Substitutions in a minibinder against an archaeal SCP2 domain-containing protein

A surface that mixes hydrophobic side chains with lysine and arginine poses a double problem: a binder must cover the nonpolar groups while accommodating the positive charges beside them. The target, an SCP2 domain-containing protein from Archaea, presented such a site, mostly on helices. All structures and outcomes described here were computed, and none was measured.

Target sequence: MDELEQLLNEAIEKFKAKIEEDGAIKKELVGIKRTLFINVIDKDGYSFILDGPEIKDFKRGAIDEPDVKVTATEEDFILLFKGELKPMKAWATKRLVVKASIDDLLRVRKFLG

Starting design, a 94-residue minibinder: DAYDDLKKFVKKLKRENGGDYEFFESLFDLLREAERALEEGDFEEYFADIFFIFELLKKFLYKEIEKNPKYKKYLRLIKDLEKSFYKLYKAFLQ

In the starting model, binder helices 2 and 3 covered target Met88, Trp91, Ile102, Leu105 and Leu106, while binder Glu33, Glu45 and Asp49 formed salt bridges with target Arg109. Each variant was made from the best design so far, and its substitutions were carried forward only where stated.

Variant 1. Glutamate was introduced in place of Phe23, a helix 2 residue that lay against target Ile102. Carrying this substitution, the modelled complex appeared far less stable than the starting one. No reliable binding arrangement emerged, possibly because a carboxylate is costly to bury against a hydrophobic side chain.

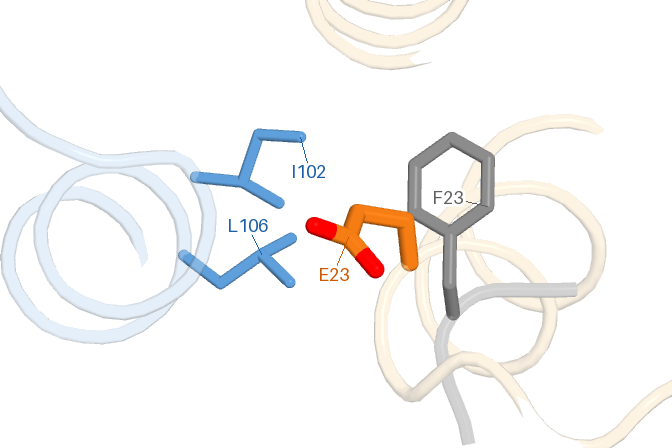
Glutamate (orange) in place of Phe23 (gray), overlaid on the earlier pose, with target Ile102 and Leu106 in blue. Throughout, dashed lines are the polar contacts of just the one model drawn; a bond that most other predictions lack is treated as absent in the text.

Variant 2. The binder received glutamine in place of Leu30 on helix 2 and tryptophan in place of Asp49 on helix 3. The leucine had rested against target Arg109, and the aspartate had paired with its charge. The variant was predicted to underperform the starting design by a wide margin. It could not be placed on the target with confidence. Lost charge pairing, added bulk or greater polarity at position 30 could each have been responsible.

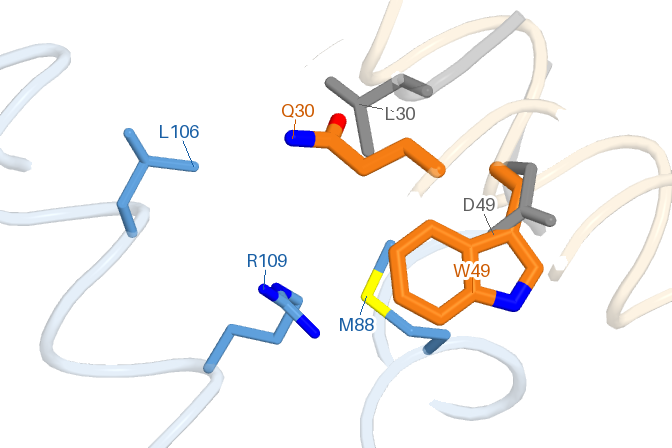
Glutamine in place of Leu30 and tryptophan in place of Asp49, with target Met88, Leu106 and Arg109.

Variant 3. Aspartate was put in place of Glu44, on helix 3, which only grazed target Lys89. For predicted binding, the substitution was roughly neutral. The shorter acid made no consistent target contact, and there had probably been little to lose.

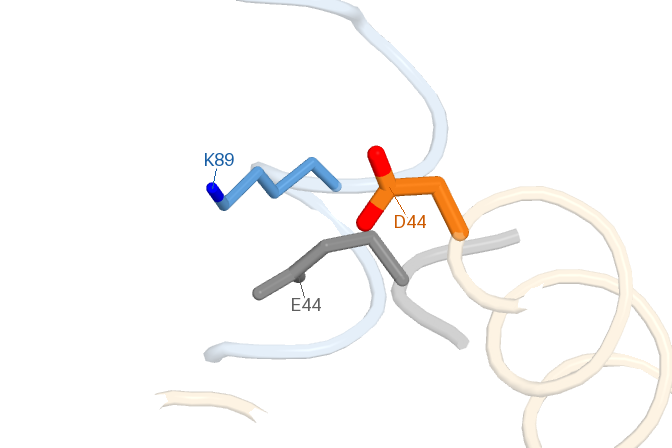
Aspartate in place of Glu44, with target Lys89.

Variant 4. Isoleucine stood in place of Lys59, a helix 3 residue that had hydrogen-bonded to the backbone of target Ala100 and touched target Ser101, Ile102 and Leu105. Once it was introduced, the computed interaction persisted at about the same strength. Isoleucine reached only Ile102, and binder Phe51 lost contact with target Trp91. The contacts did not explain why these losses cost so little.

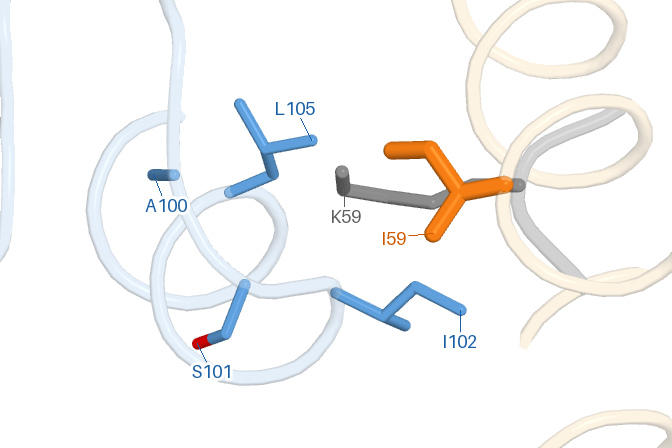
Isoleucine in place of Lys59, with target Ala100, Ser101, Ile102 and Leu105.

Variant 5. Helix 2 took isoleucine in place of Leu30 and aspartate in place of Glu33; the old residues had met target Arg109 through packing and a salt bridge, respectively. The binder bearing both substitutions was predicted to hold the target better than the starting design. Both interactions survived, while binder Tyr89 gained contact with target Ala92 and binder Phe51 parted from target Trp91. The reshaped pair may have fitted Arg109 better, although neither substitution could be credited alone. Both were carried forward.

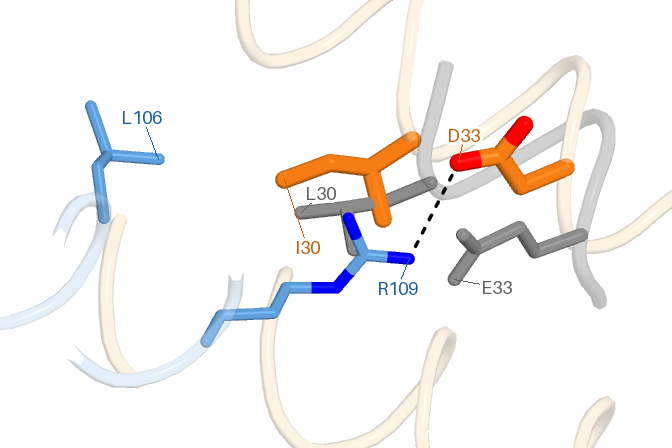
Isoleucine in place of Leu30 and aspartate in place of Glu33, with target Leu106 and Arg109.

Variant 6. Tryptophan was tried in place of Phe52, which projected from helix 3 onto target Trp91, Leu105, Leu106 and Arg109. Adding it was expected to make binding weaker than in the best design so far. The larger ring exchanged Leu106 for target Met88, and a salt bridge between binder Glu44 and target Lys86 disappeared, although binder Phe51 regained Trp91. The extra bulk probably shifted how the helix sat.

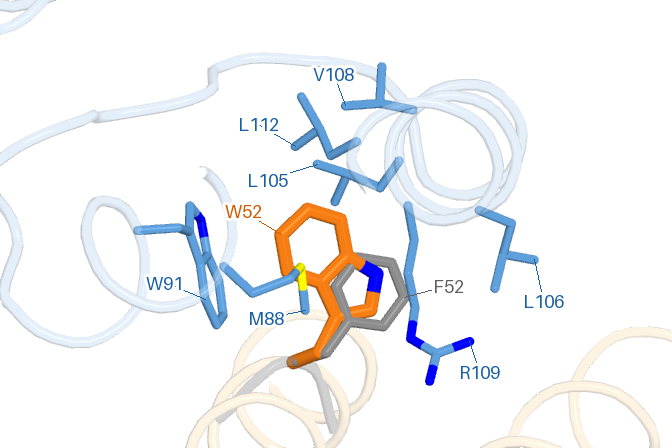
Tryptophan in place of Phe52, with target residues including Met88, Trp91, Leu105, Leu106 and Arg109.

Variant 7. Phenylalanine was introduced in place of Asp33, a salt-bridge partner of target Arg109. With this substitution, the modelled complex appeared more stable than that of the best design so far. The ring lay against target Arg109, Lys110 and Gly113. Binder Phe23 reached target Leu106, and binder Arg36 hydrogen-bonded to the Gly113 backbone, despite nearing the like charge of Arg109. The broader packing apparently outweighed the loss of the salt bridge and of some helix 3 contacts. Phe33 was carried forward.

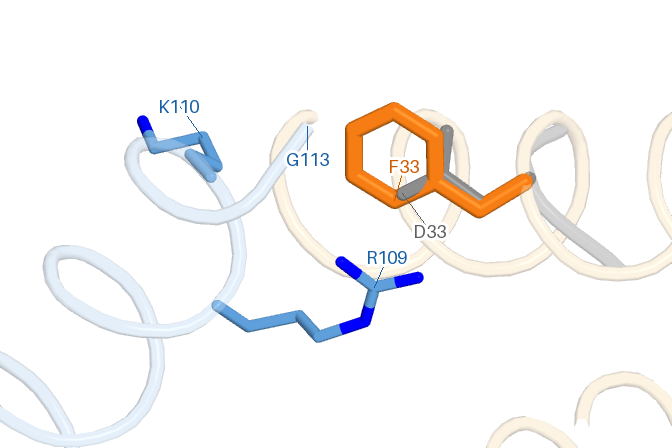
Phenylalanine in place of Asp33, the old binder overlaid on the new pose, with target Arg109, Lys110 and Gly113.

Variant 8. Lysine was put in place of Phe33, whose ring had covered target Arg109, Lys110 and Gly113. In predicted binding, this variant underperformed the best design so far. The lysine brought its positive charge close to Arg109, and the contacts recently gained by binder Phe23 and Arg36 vanished. Loss of the ring's packing was a likely cause, perhaps compounded by repulsion.

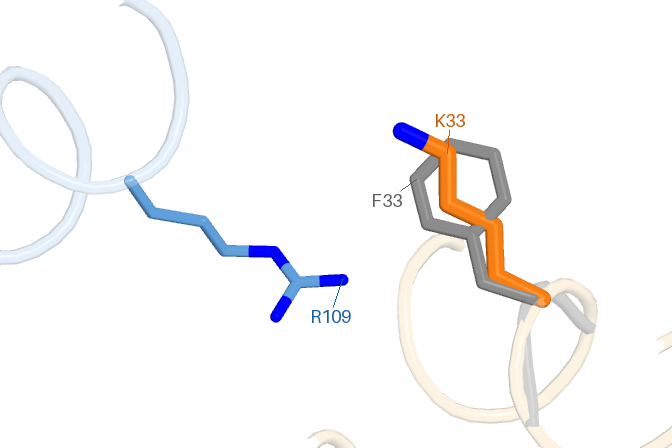
Lysine in place of Phe33, the old binder overlaid on the new pose, with target Arg109.

Variant 9. The binder received tyrosine in place of Phe23, which had touched target Ile102 and Leu106, and arginine in place of Glu44, by now salt-bridged to target Lys89. For predicted binding, the pair was severely detrimental. No dependable model of the complex was obtained. A hydroxyl on a nonpolar patch and a reversed charge beside lysine were both plausible causes, and could not be separated.

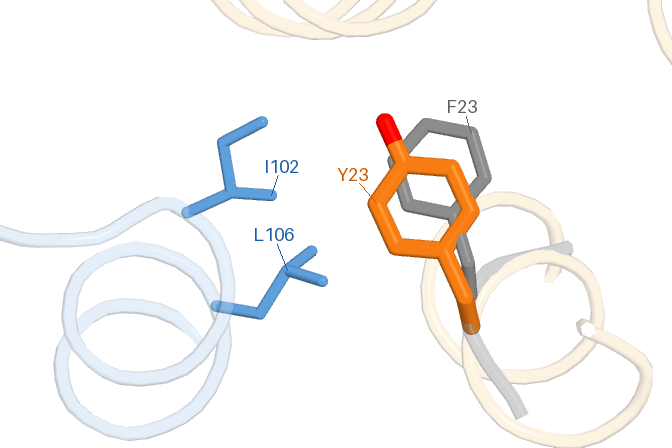
Tyrosine in place of Phe23, with target Ile102 and Leu106.

Variant 10. Glutamate stood in place of Ile30, which had leaned on target Arg109, and valine in place of Glu55, a helix 3 residue that had lain against target Trp91. Once these were introduced, the computed interaction weakened greatly. The binder's position became uncertain. Position 30 may have needed nonpolar packing more than an opposite charge, or valine, a poorer helix former, may have disturbed helix 3.

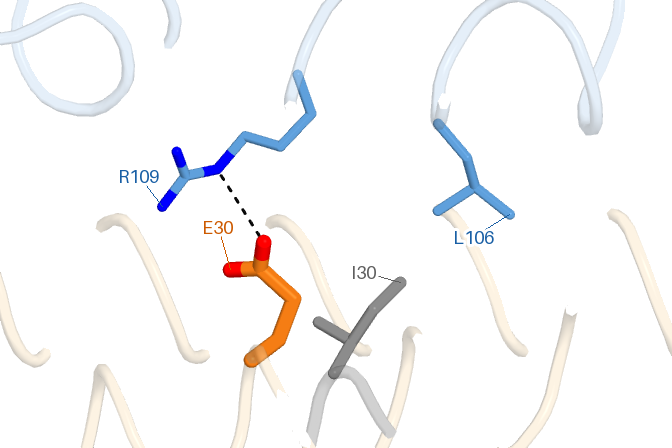
Glutamate in place of Ile30, with target Leu106 and Arg109.

Variant 11. Tyrosine was tried in place of Lys63, a helix 3 residue in marginal contact with target Ile102. The binder bearing it was predicted to hold the target far worse than the best design so far. No convincing complex resulted, and the slight original contact did not account for so large an effect.

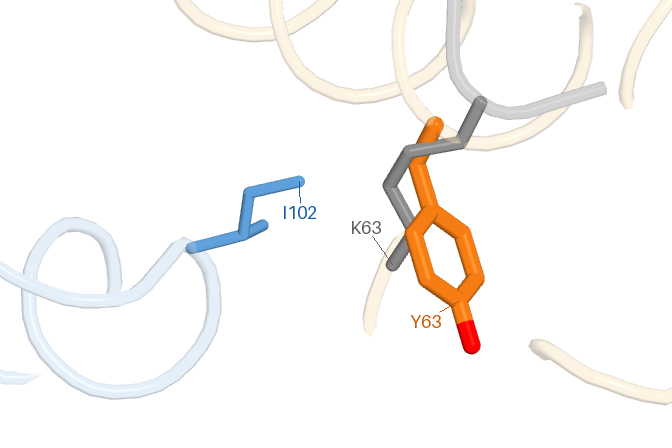
Tyrosine in place of Lys63, with target Ile102.

Variant 12. Helix 3 took leucine in place of Phe51, which rested against target Trp91 in the best design so far. This substitution was expected to make binding much weaker. The new contacts could not be assigned reliably. Leucine may have been a poor replacement for a flat ring beside tryptophan, although that contact had lapsed earlier without evident harm.

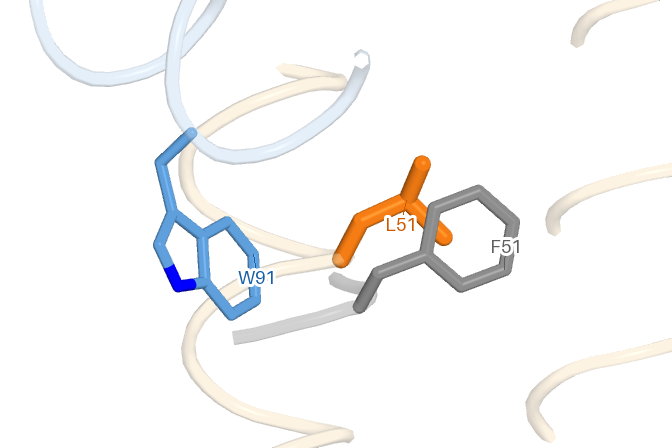
Leucine in place of Phe51, with target Trp91.

Variant 13. Alanine was introduced in place of Phe33, the ring over target Arg109, Lys110 and Gly113. Carrying alanine, the modelled complex appeared less stable than that of the best design so far. The methyl group scarcely reached Arg109, and binder Phe23 and Arg36 again lost their added contacts. Since alanine is uncharged, this suggested that the ring's packing itself mattered.

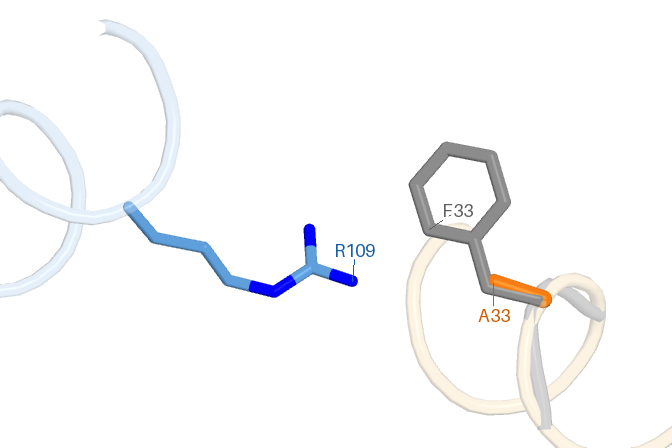
Alanine in place of Phe33, the old binder overlaid on the new pose, with target Arg109.

Variant 14. Phenylalanine was put in place of Ser26, which sat on helix 2 against target Leu106. The variant fell far short of the best design so far in predicted binding. It had no well-defined position on the target, perhaps because the space occupied by serine could not admit a ring.

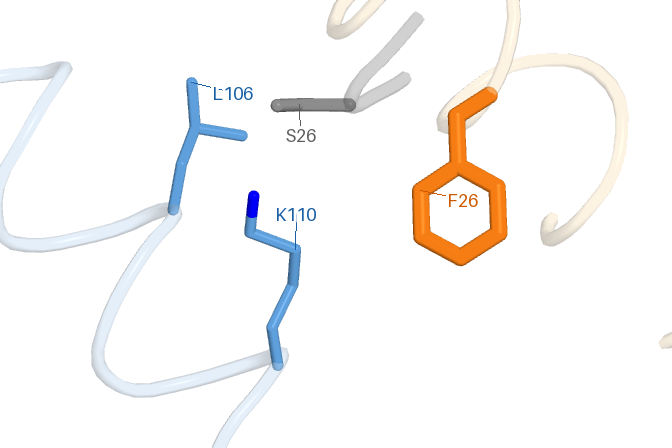
Phenylalanine in place of Ser26, overlaid on the earlier pose, with target Leu106 and Lys110.

Variant 15. Isoleucine stood in place of Leu56, a helix 3 residue that had touched target Leu105 and Leu106. For predicted binding, the substitution was strongly beneficial. Isoleucine kept both contacts and added target Ile102, while binder Asp29 came to rest against target Lys110. As the two side chains are isomers, the gain probably came from shape, with branching nearer the backbone suiting this patch. Ile56 was carried forward.

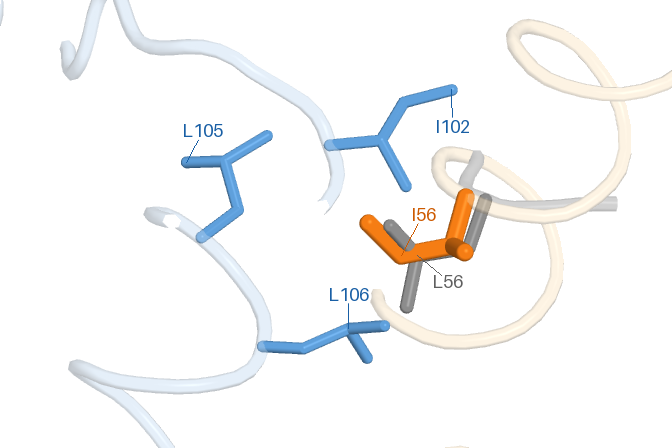
Isoleucine in place of Leu56, with target Ile102, Leu105 and Leu106.

Variant 16. Glutamine was tried in place of Asp42, a loop residue salt-bridged to target Lys86. Once it was introduced, the computed interaction weakened sharply. No trustworthy binding geometry was found. A neutral amide cannot preserve the salt bridge, and the aspartate may also have helped to shape the loop.

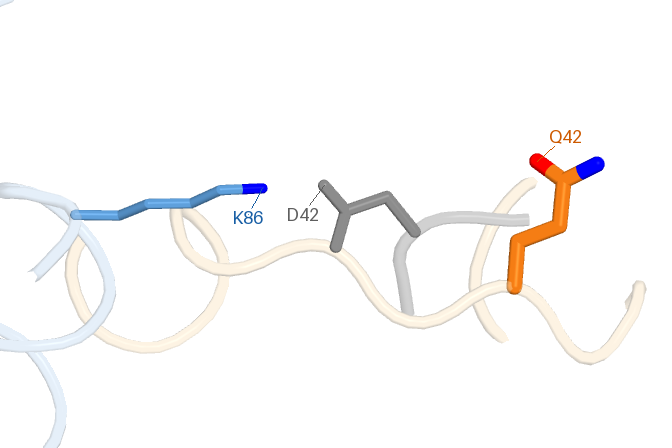
Glutamine in place of Asp42, overlaid on the earlier pose, with target Lys86.

The best design overall was variant 15, with isoleucine in place of Leu30, phenylalanine in place of Glu33 and isoleucine in place of Leu56. Its interface was modelled with confidence, and it was predicted to bind far better than the starting design.

Final sequence: DAYDDLKKFVKKLKRENGGDYEFFESLFDILRFAERALEEGDFEEYFADIFFIFEILKKFLYKEIEKNPKYKKYLRLIKDLEKSFYKLYKAFLQ

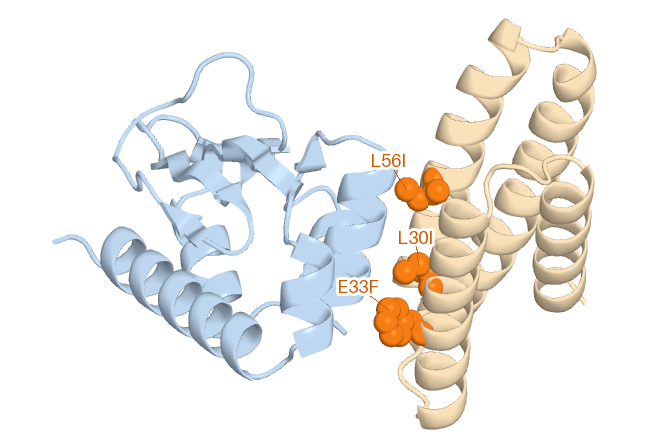
The final complex, with the target pale blue, the binder pale orange and the side chains that differ from the start as orange spheres.

Against this target, the predictions favored a closely fitted hydrophobic center: binder Phe23 and Ile56 on the patch formed by target Ile102, Leu105 and Leu106, and binder Phe51 and Phe52 beside target Trp91. Around target Arg109, they favored packing from binder Ile30 and Phe33, with Glu45 and Asp49 supplying negative charge. Acids at binder positions 42 and 44 paired with target Lys86 and Lys89, while position 59 accepted lysine or isoleucine.

Single substitutions in the binder argued against an acid at position 23, bulky rings at 26 or 63, lysine or alanine at 33, glutamine at 42, leucine at 51 and tryptophan at 52. Polar residues at 30, tyrosine at 23, arginine at 44, tryptophan at 49 and valine at 55 were tried only in pairs, so their individual shares of the predicted losses remained uncertain.